# Changes to a nanobody against a DUF4031 domain-containing protein

The target is a DUF4031 domain-containing protein.

Target sequence: MAVYVDDMKWPFKGMVMCHMLADTTEELHAMAALLGMERRWVQYPGTPKEHYDIPMQRRVLAVEAGAIEVNWRFVVGLIRSRRDDAT

Starting nanobody sequence: QVQLVESGGGLVQPGGSLRLSCAASGFTSSIKYMAWFRQAPGKEREGVSWLMVKYGLTTYVDSVKDRFTISRHNANNTVYLQMNMLKPEDTAIYYCAATTRGKLAISPSGYDYWGQGTQVTVSS

Every structure and every effect on binding described here comes from computation rather than experiment.

## Histidine in place of Thr59

The first candidate puts histidine in place of Thr59 in the binder's CDR2. The starting design cannot be placed reliably on the target, so the threonine has no assignable contacts. Predicted affinity: a decline from the running best, which remains the starting design. The candidate's placement is also uncertain, leaving no contacts to explain the decline.

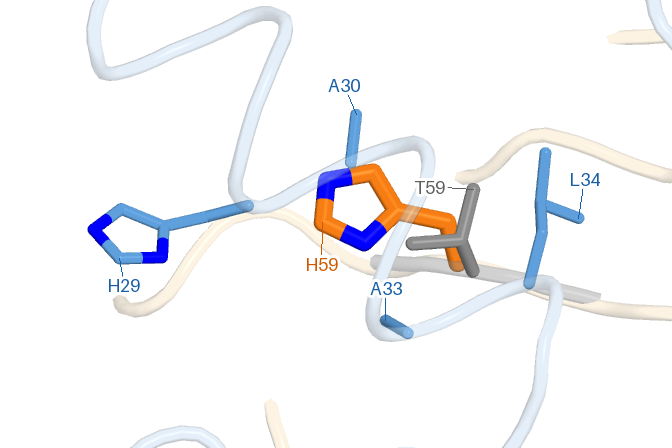
Histidine (orange) in place of binder Thr59 (gray), with target His29, Ala30, Ala33 and Leu34 in blue. The close-ups each come from a single predicted structure, whose polar contacts are dashed; only those that persist from model to model count as bonds in the text.

## Isoleucine in place of Leu57

Isoleucine in place of Leu57 moves a side-chain branch closer to the backbone of the binder's CDR2. The leucine's partners are unknown at this stage. If tested, this candidate is expected to come out behind the running best, and the change is dropped. Neither version docks convincingly, so the cause stays open.

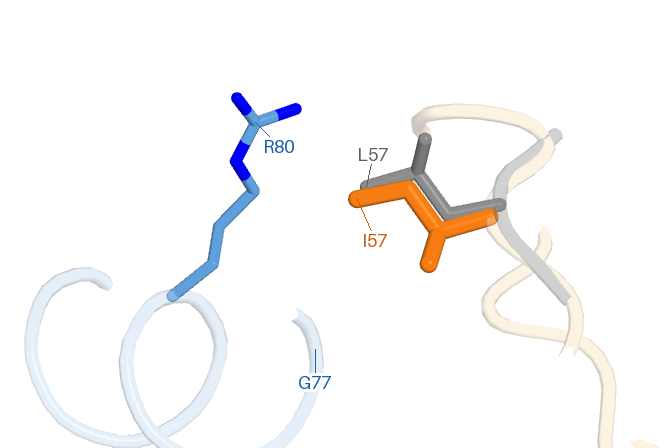
Isoleucine in place of binder Leu57, with the old binder laid onto the new pose and target Gly77 and Arg80 drawn.

## Arginine in place of Lys103

In the binder's CDR3, arginine in place of Lys103 keeps the positive charge but spreads it over a broader group. The lysine has no dependable contacts. The change is predicted to leave the binder holding the target about as tightly as before. The binding arrangement remains unresolved, and lysine stays.

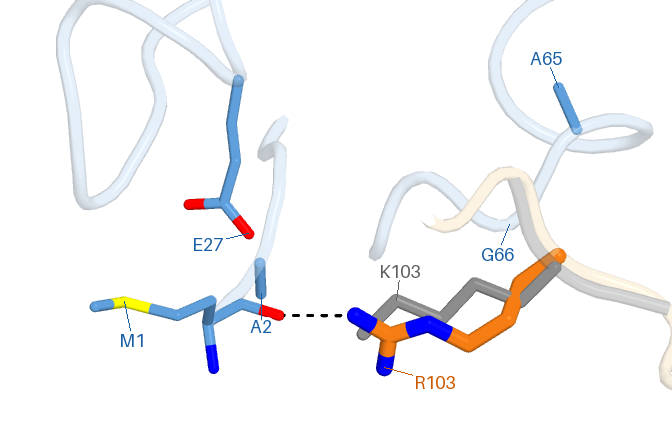
Arginine in place of binder Lys103, with target Met1, Ala2, Glu27, Ala65 and Gly66.

## Isoleucine in place of Lys103

Isoleucine in place of binder Lys103 trades the same lysine, still without defined partners, for an uncharged, branched side chain. Predicted affinity: no real departure from the running best, so the change is not kept. This candidate also lacks a trustworthy placement, and the tie therefore says little about what the position would need in a formed interface.

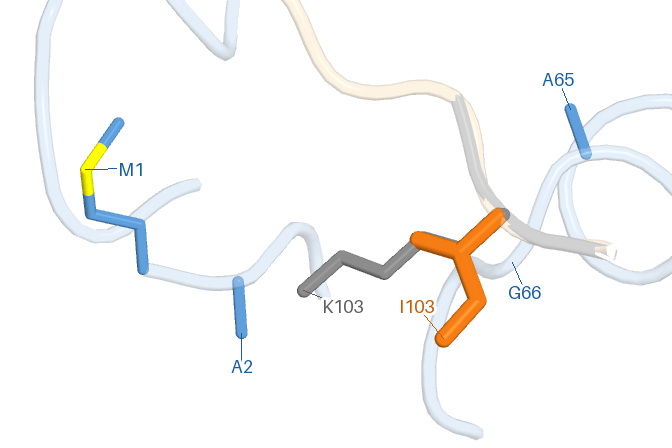
Isoleucine in place of binder Lys103, with target Met1, Ala2, Ala65 and Gly66.

## Asparagine in place of Gly102

Asparagine in place of Gly102 adds a small polar side chain to the binder's CDR3, where the glycine has no established contacts. In a test, this candidate would be expected to finish far ahead of the running best. It takes over that role, and Asn102 is carried forward.

The binder now adopts a credible position, with Asn102 just grazing target Glu64, Ala65 and Gly66, where a helix gives way to a loop. Such light contact hardly explains so large a gain. Glycine is unusually flexible, and replacing it may steady CDR3 in a shape that fits the target.

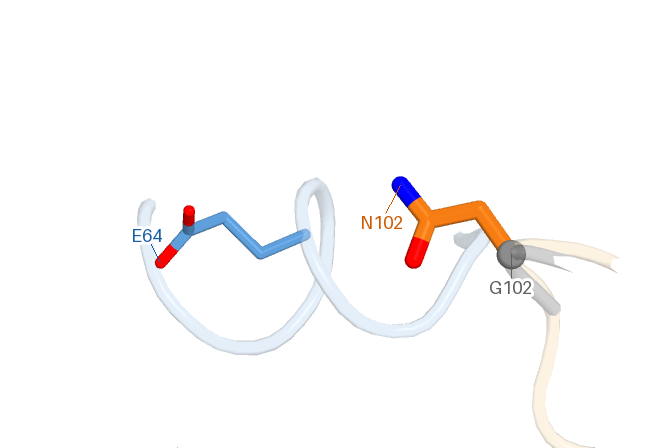
Asparagine in place of binder Gly102, with target Glu64.

## Histidine in place of Met52

This candidate has histidine in place of Met52, a binder CDR2 residue that rests against target Leu34, Glu64 and Ala65. By prediction, the change leaves the binder gripping less tightly, so methionine stays.

Of those partners, histidine keeps only Ala65. Binder Tyr33 and Asn102 gain hydrogen bonds to the backbones of target Ala65 and Glu64, respectively. However, binder Tyr55 parts from target Leu61, binder Lys103 parts from target Gly66, and binder Leu104 loses its backbone hydrogen bond with target Ala65. Flexible, nonpolar methionine probably fills the space between the target's helices better than a rigid, polar ring.

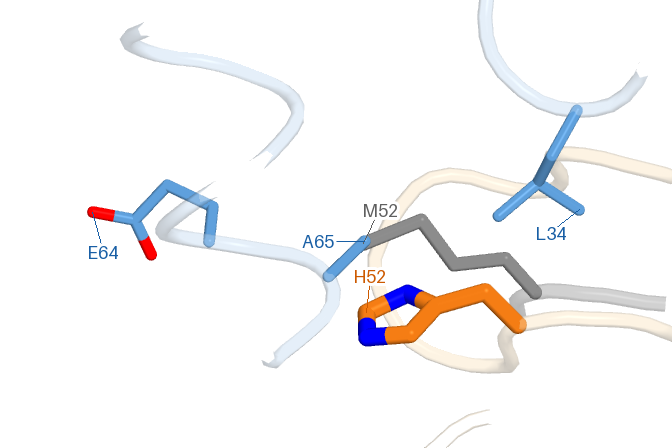
Histidine in place of binder Met52, with target Leu34, Glu64 and Ala65.

## Tryptophan in place of Thr59

Tryptophan in place of binder Thr59 brings a large aromatic group into CDR2. In the running best, the threonine hydrogen-bonds to the backbone of target Ala30 and lies against Ala33 and Leu34 on the same helix. Predicted affinity: a steep decline from the running best, and the change is discarded.

The binder no longer has a reliable placement. Threonine sits close enough to reach the helix backbone, so the much larger indole is likely hard to accommodate.

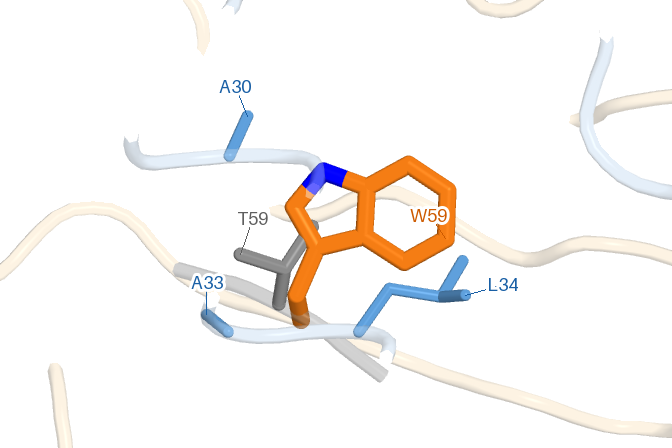
Tryptophan in place of binder Thr59, with target Ala30, Ala33 and Leu34.

## Serine in place of Thr99

Serine in place of Thr99 removes a methyl group near the start of the binder's CDR3. The threonine makes no consistent contact with the target. If the prediction holds, this candidate should come out ahead of the running best, and Ser99 joins Asn102 in the design carried forward.

Serine has no lasting target contact either, so contacts do not explain the gain. An indirect effect on the loop's shape is possible.

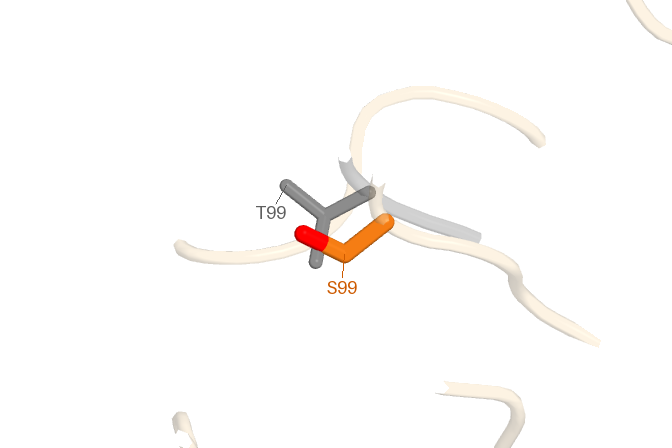
Serine in place of binder Thr99, with no target residue near enough to be drawn.

## Asparagine in place of Tyr55

Asparagine in place of Tyr55 shortens a binder CDR2 side chain that leans on target Leu61 and Glu64 and hydrogen-bonds to that glutamate. The change is expected to leave the binder holding on far less tightly, so tyrosine is retained.

No dependable docking emerges for this candidate. Asparagine can form hydrogen bonds, but it probably lacks both the reach to meet the glutamate and the broad ring face to cover the leucine.

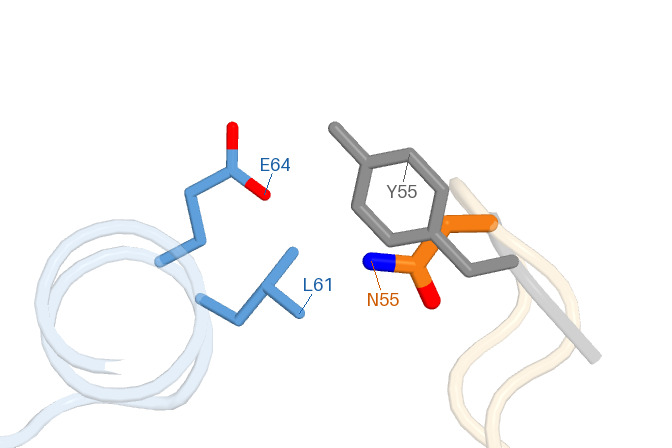
Asparagine in place of binder Tyr55, with target Leu61 and Glu64.

## Isoleucine in place of Thr59

Isoleucine in place of binder Thr59 keeps the branched shape and makes it wholly nonpolar. The threonine now touches target Ala30, Ala33 and Leu34 and hydrogen-bonds to the Ala30 backbone. Computed affinity: a decline from the running best, which keeps its threonine.

Isoleucine meets the same residues but cannot form the hydrogen bond. Elsewhere, binder Met52 and Leu57 pick up target Leu61, binder Leu104 reaches target Ala30, and Met52 loses target Glu64. The added nonpolar contact apparently does not make up for the missing hydroxyl.

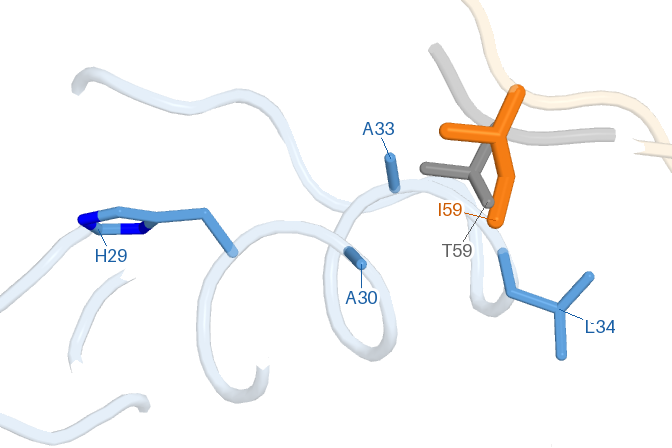
Isoleucine in place of binder Thr59, with target His29, Ala30, Ala33 and Leu34.

## Arginine in place of Ile106

Arginine in place of Ile106 puts a positive charge in the binder's CDR3, where the isoleucine sits against target Glu26 and Glu27. If tested, this candidate is expected to fall far behind the running best, and it is set aside.

The modelled complex becomes too uncertain to assign contacts. Although nearby glutamates might seem to invite a salt bridge, their side chains also have nonpolar stems, which may suit a compact hydrophobic partner better than a long, charged one.

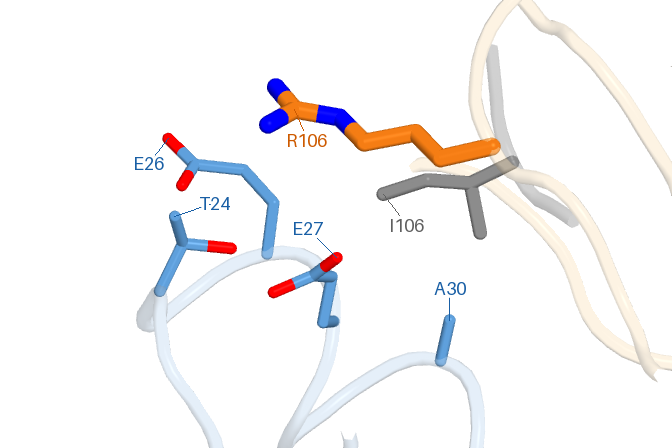
Arginine in place of binder Ile106, laid onto the earlier design's pose, with target Thr24, Glu26, Glu27 and Ala30.

## Valine in place of Ile106

Valine in place of binder Ile106 trims a carbon from the side chain that meets target Glu26 and Glu27. The change is predicted to leave the binder less tightly bound, so isoleucine stays.

Valine still touches both glutamates, but probably covers them less fully. Together with the arginine result, this suggests that both nonpolar character and sufficient size matter here.

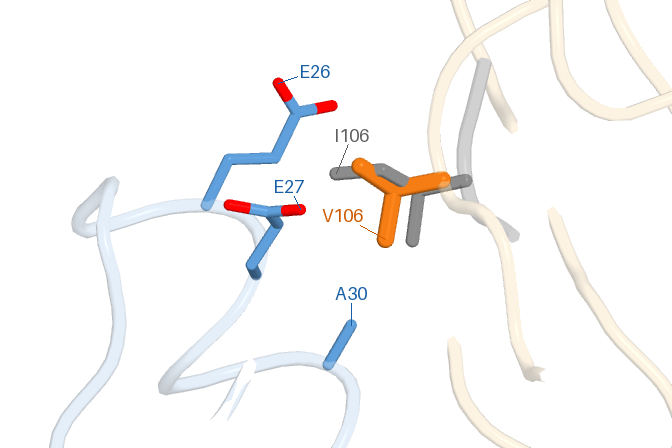
Valine in place of binder Ile106, with target Glu26, Glu27 and Ala30.

## Phenylalanine in place of Tyr33

Phenylalanine in place of Tyr33 removes the hydroxyl from a binder CDR1 ring that only brushes target Glu64 and Ala65. Predicted affinity: an improvement over the running best. Phe33 is carried forward with Ser99 and Asn102.

The ring now settles against target Ala65. Binder Asn102 also gains a backbone-to-backbone hydrogen bond with target Gly66, and binder Leu104 gains contact with target Ala30. Without a hydroxyl that needs water or a polar partner, the ring may fit the alanine more closely and let CDR3 seat better.

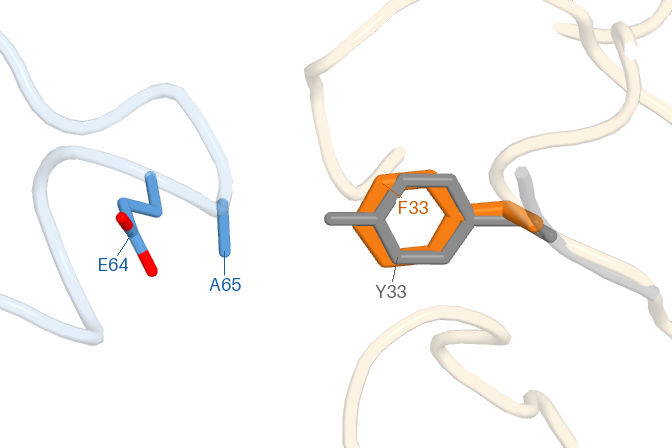
Phenylalanine in place of binder Tyr33, with target Glu64 and Ala65.

## Valine in place of Leu104

This candidate has valine in place of Leu104 in the binder's CDR3. The leucine nestles against target Ala30 and Met31, while its backbone hydrogen-bonds to that of target Ala65. A test would be expected to put the candidate far behind the running best, so leucine remains.

The binder loses its well-defined position. Valine is shorter and branches nearer the backbone, so it may both fall short of the nonpolar patch and disturb the hydrogen bond.

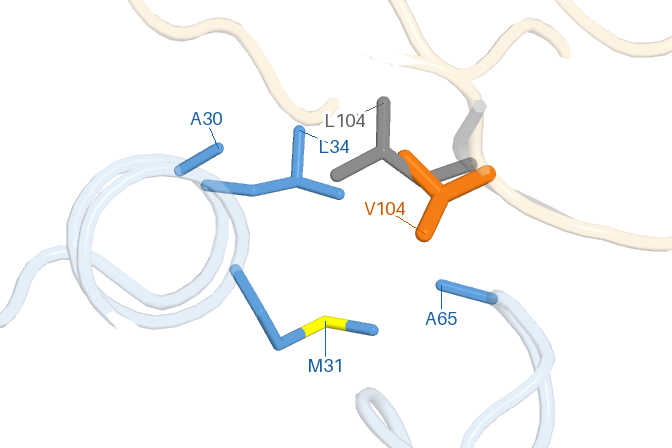
Valine in place of binder Leu104, with target Ala30, Met31, Leu34 and Ala65.

## Tyrosine in place of Lys103

Tyrosine in place of binder Lys103 introduces a ring where the lysine now lies along target Gly66 and hydrogen-bonds to the backbone of target Met1. In the model, the change leaves the binder attached less tightly, and it is not kept.

Tyrosine preserves the Gly66 contact but not the hydrogen bond, and neighbouring binder Leu104 loses target Met31. Lysine's flexible reach and amino tip probably help once CDR3 is seated. The earlier ties with arginine and isoleucine arise in a design with no settled interface, where there may be no such bond to lose.

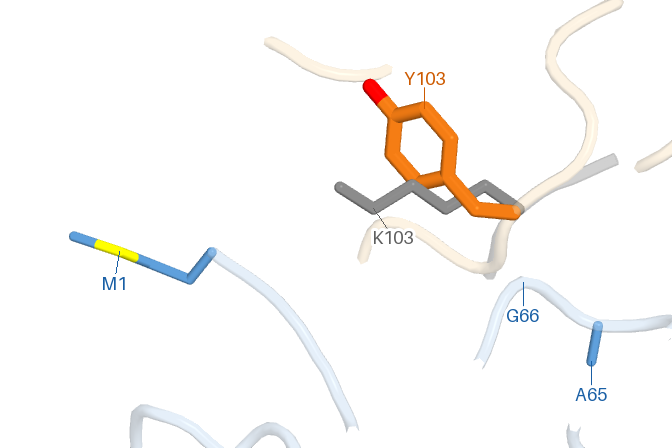
Tyrosine in place of binder Lys103, with target Met1, Ala65 and Gly66.

## Phenylalanine in place of Thr59

Phenylalanine in place of binder Thr59 offers a nonpolar ring to target Ala30, Ala33 and Leu34, which the threonine touches while hydrogen-bonding to the Ala30 backbone. Modelled affinity: a decline from the running best, which stays as it is.

The ring contacts the same residues, and binder Leu104 gains target Leu34, but the hydrogen bond is gone. With histidine, tryptophan and isoleucine also faring worse, the likeliest reading is that this position favors a small side chain with a well-placed hydroxyl.

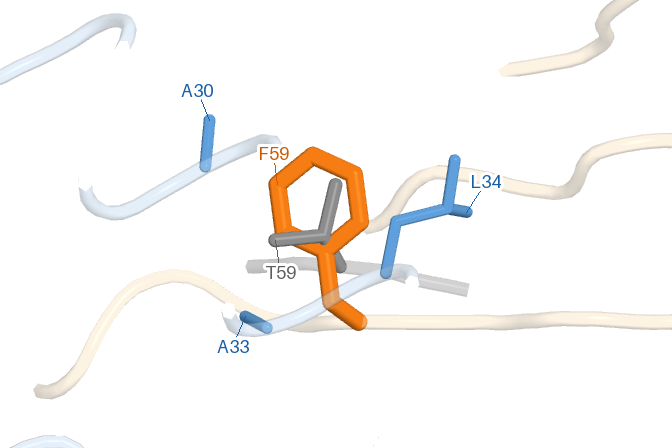
Phenylalanine in place of binder Thr59, with target Ala30, Ala33 and Leu34.

## Tyrosine in place of Leu57

Tyrosine in place of Leu57 enlarges a binder CDR2 side chain that rests on target Leu34. The change is predicted to leave the binder holding the target far less tightly, and leucine is kept.

The candidate cannot be positioned with any certainty. A long, rigid ring may crowd the contact between the leucines. The earlier decline with isoleucine is also consistent with a need for leucine's shape, though it is weak evidence without a settled complex.

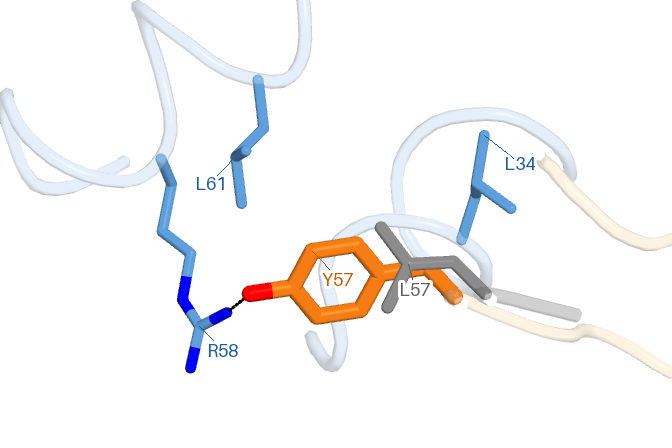
Tyrosine in place of binder Leu57, with target Leu34, Arg58 and Leu61.

## The design with Phe33, Ser99 and Asn102

The best design overall has phenylalanine in place of Tyr33, serine in place of Thr99 and asparagine in place of Gly102. It is predicted to bind far better than the starting design, with moderate confidence in the modelled interface.

Final sequence: QVQLVESGGGLVQPGGSLRLSCAASGFTSSIKFMAWFRQAPGKEREGVSWLMVKYGLTTYVDSVKDRFTISRHNANNTVYLQMNMLKPEDTAIYYCAASTRNKLAISPSGYDYWGQGTQVTVSS

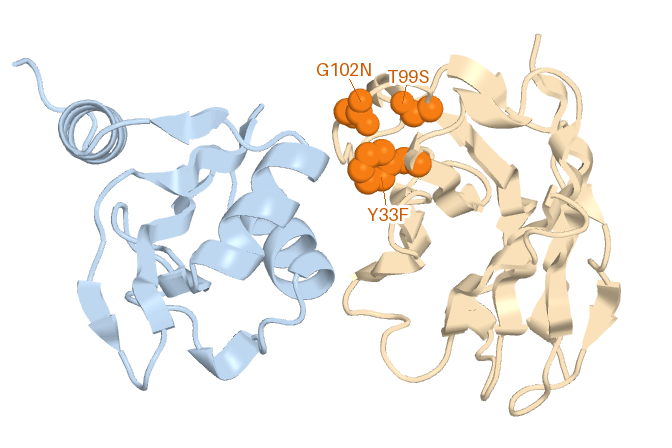
The whole final complex, with the target pale blue, the binder pale orange and the side chains that differ from the start as orange spheres.

## What this target wants from a binder

The predictions favor closely fitted nonpolar side chains on the target's helices, supported by hydrogen bonds to its backbone. In the binder's CDR2, that means flexible Met52 and aliphatic Leu57 against target Leu34, the small hydroxyl-bearing Thr59 at target Ala30, and the ring and hydroxyl of Tyr55 at target Leu61 and Glu64. The model also has salt bridges from binder Lys54 to target Glu64 and from binder framework Asp62 to target Arg39, though no candidate probes them.

In CDR3, the predictions favor full-sized hydrophobic residues, with Leu104 on target Ala30 and Met31 and Ile106 on target Glu26 and Glu27. Binder Asn102, Lys103 and Leu104 hydrogen-bond to the target backbone at Gly66, Met1 and Ala65, respectively. The predicted gains come from modest changes beside these contacts: asparagine at binder position 102, serine at 99 and a ring without a hydroxyl at 33.

The predictions argue against putting rings at binder positions 52, 57, 59 and 103, shortening the side chains at 55, 104 and 106, giving up the Thr59 hydroxyl for more nonpolar contact, and placing arginine at 106 merely because the target is acidic there.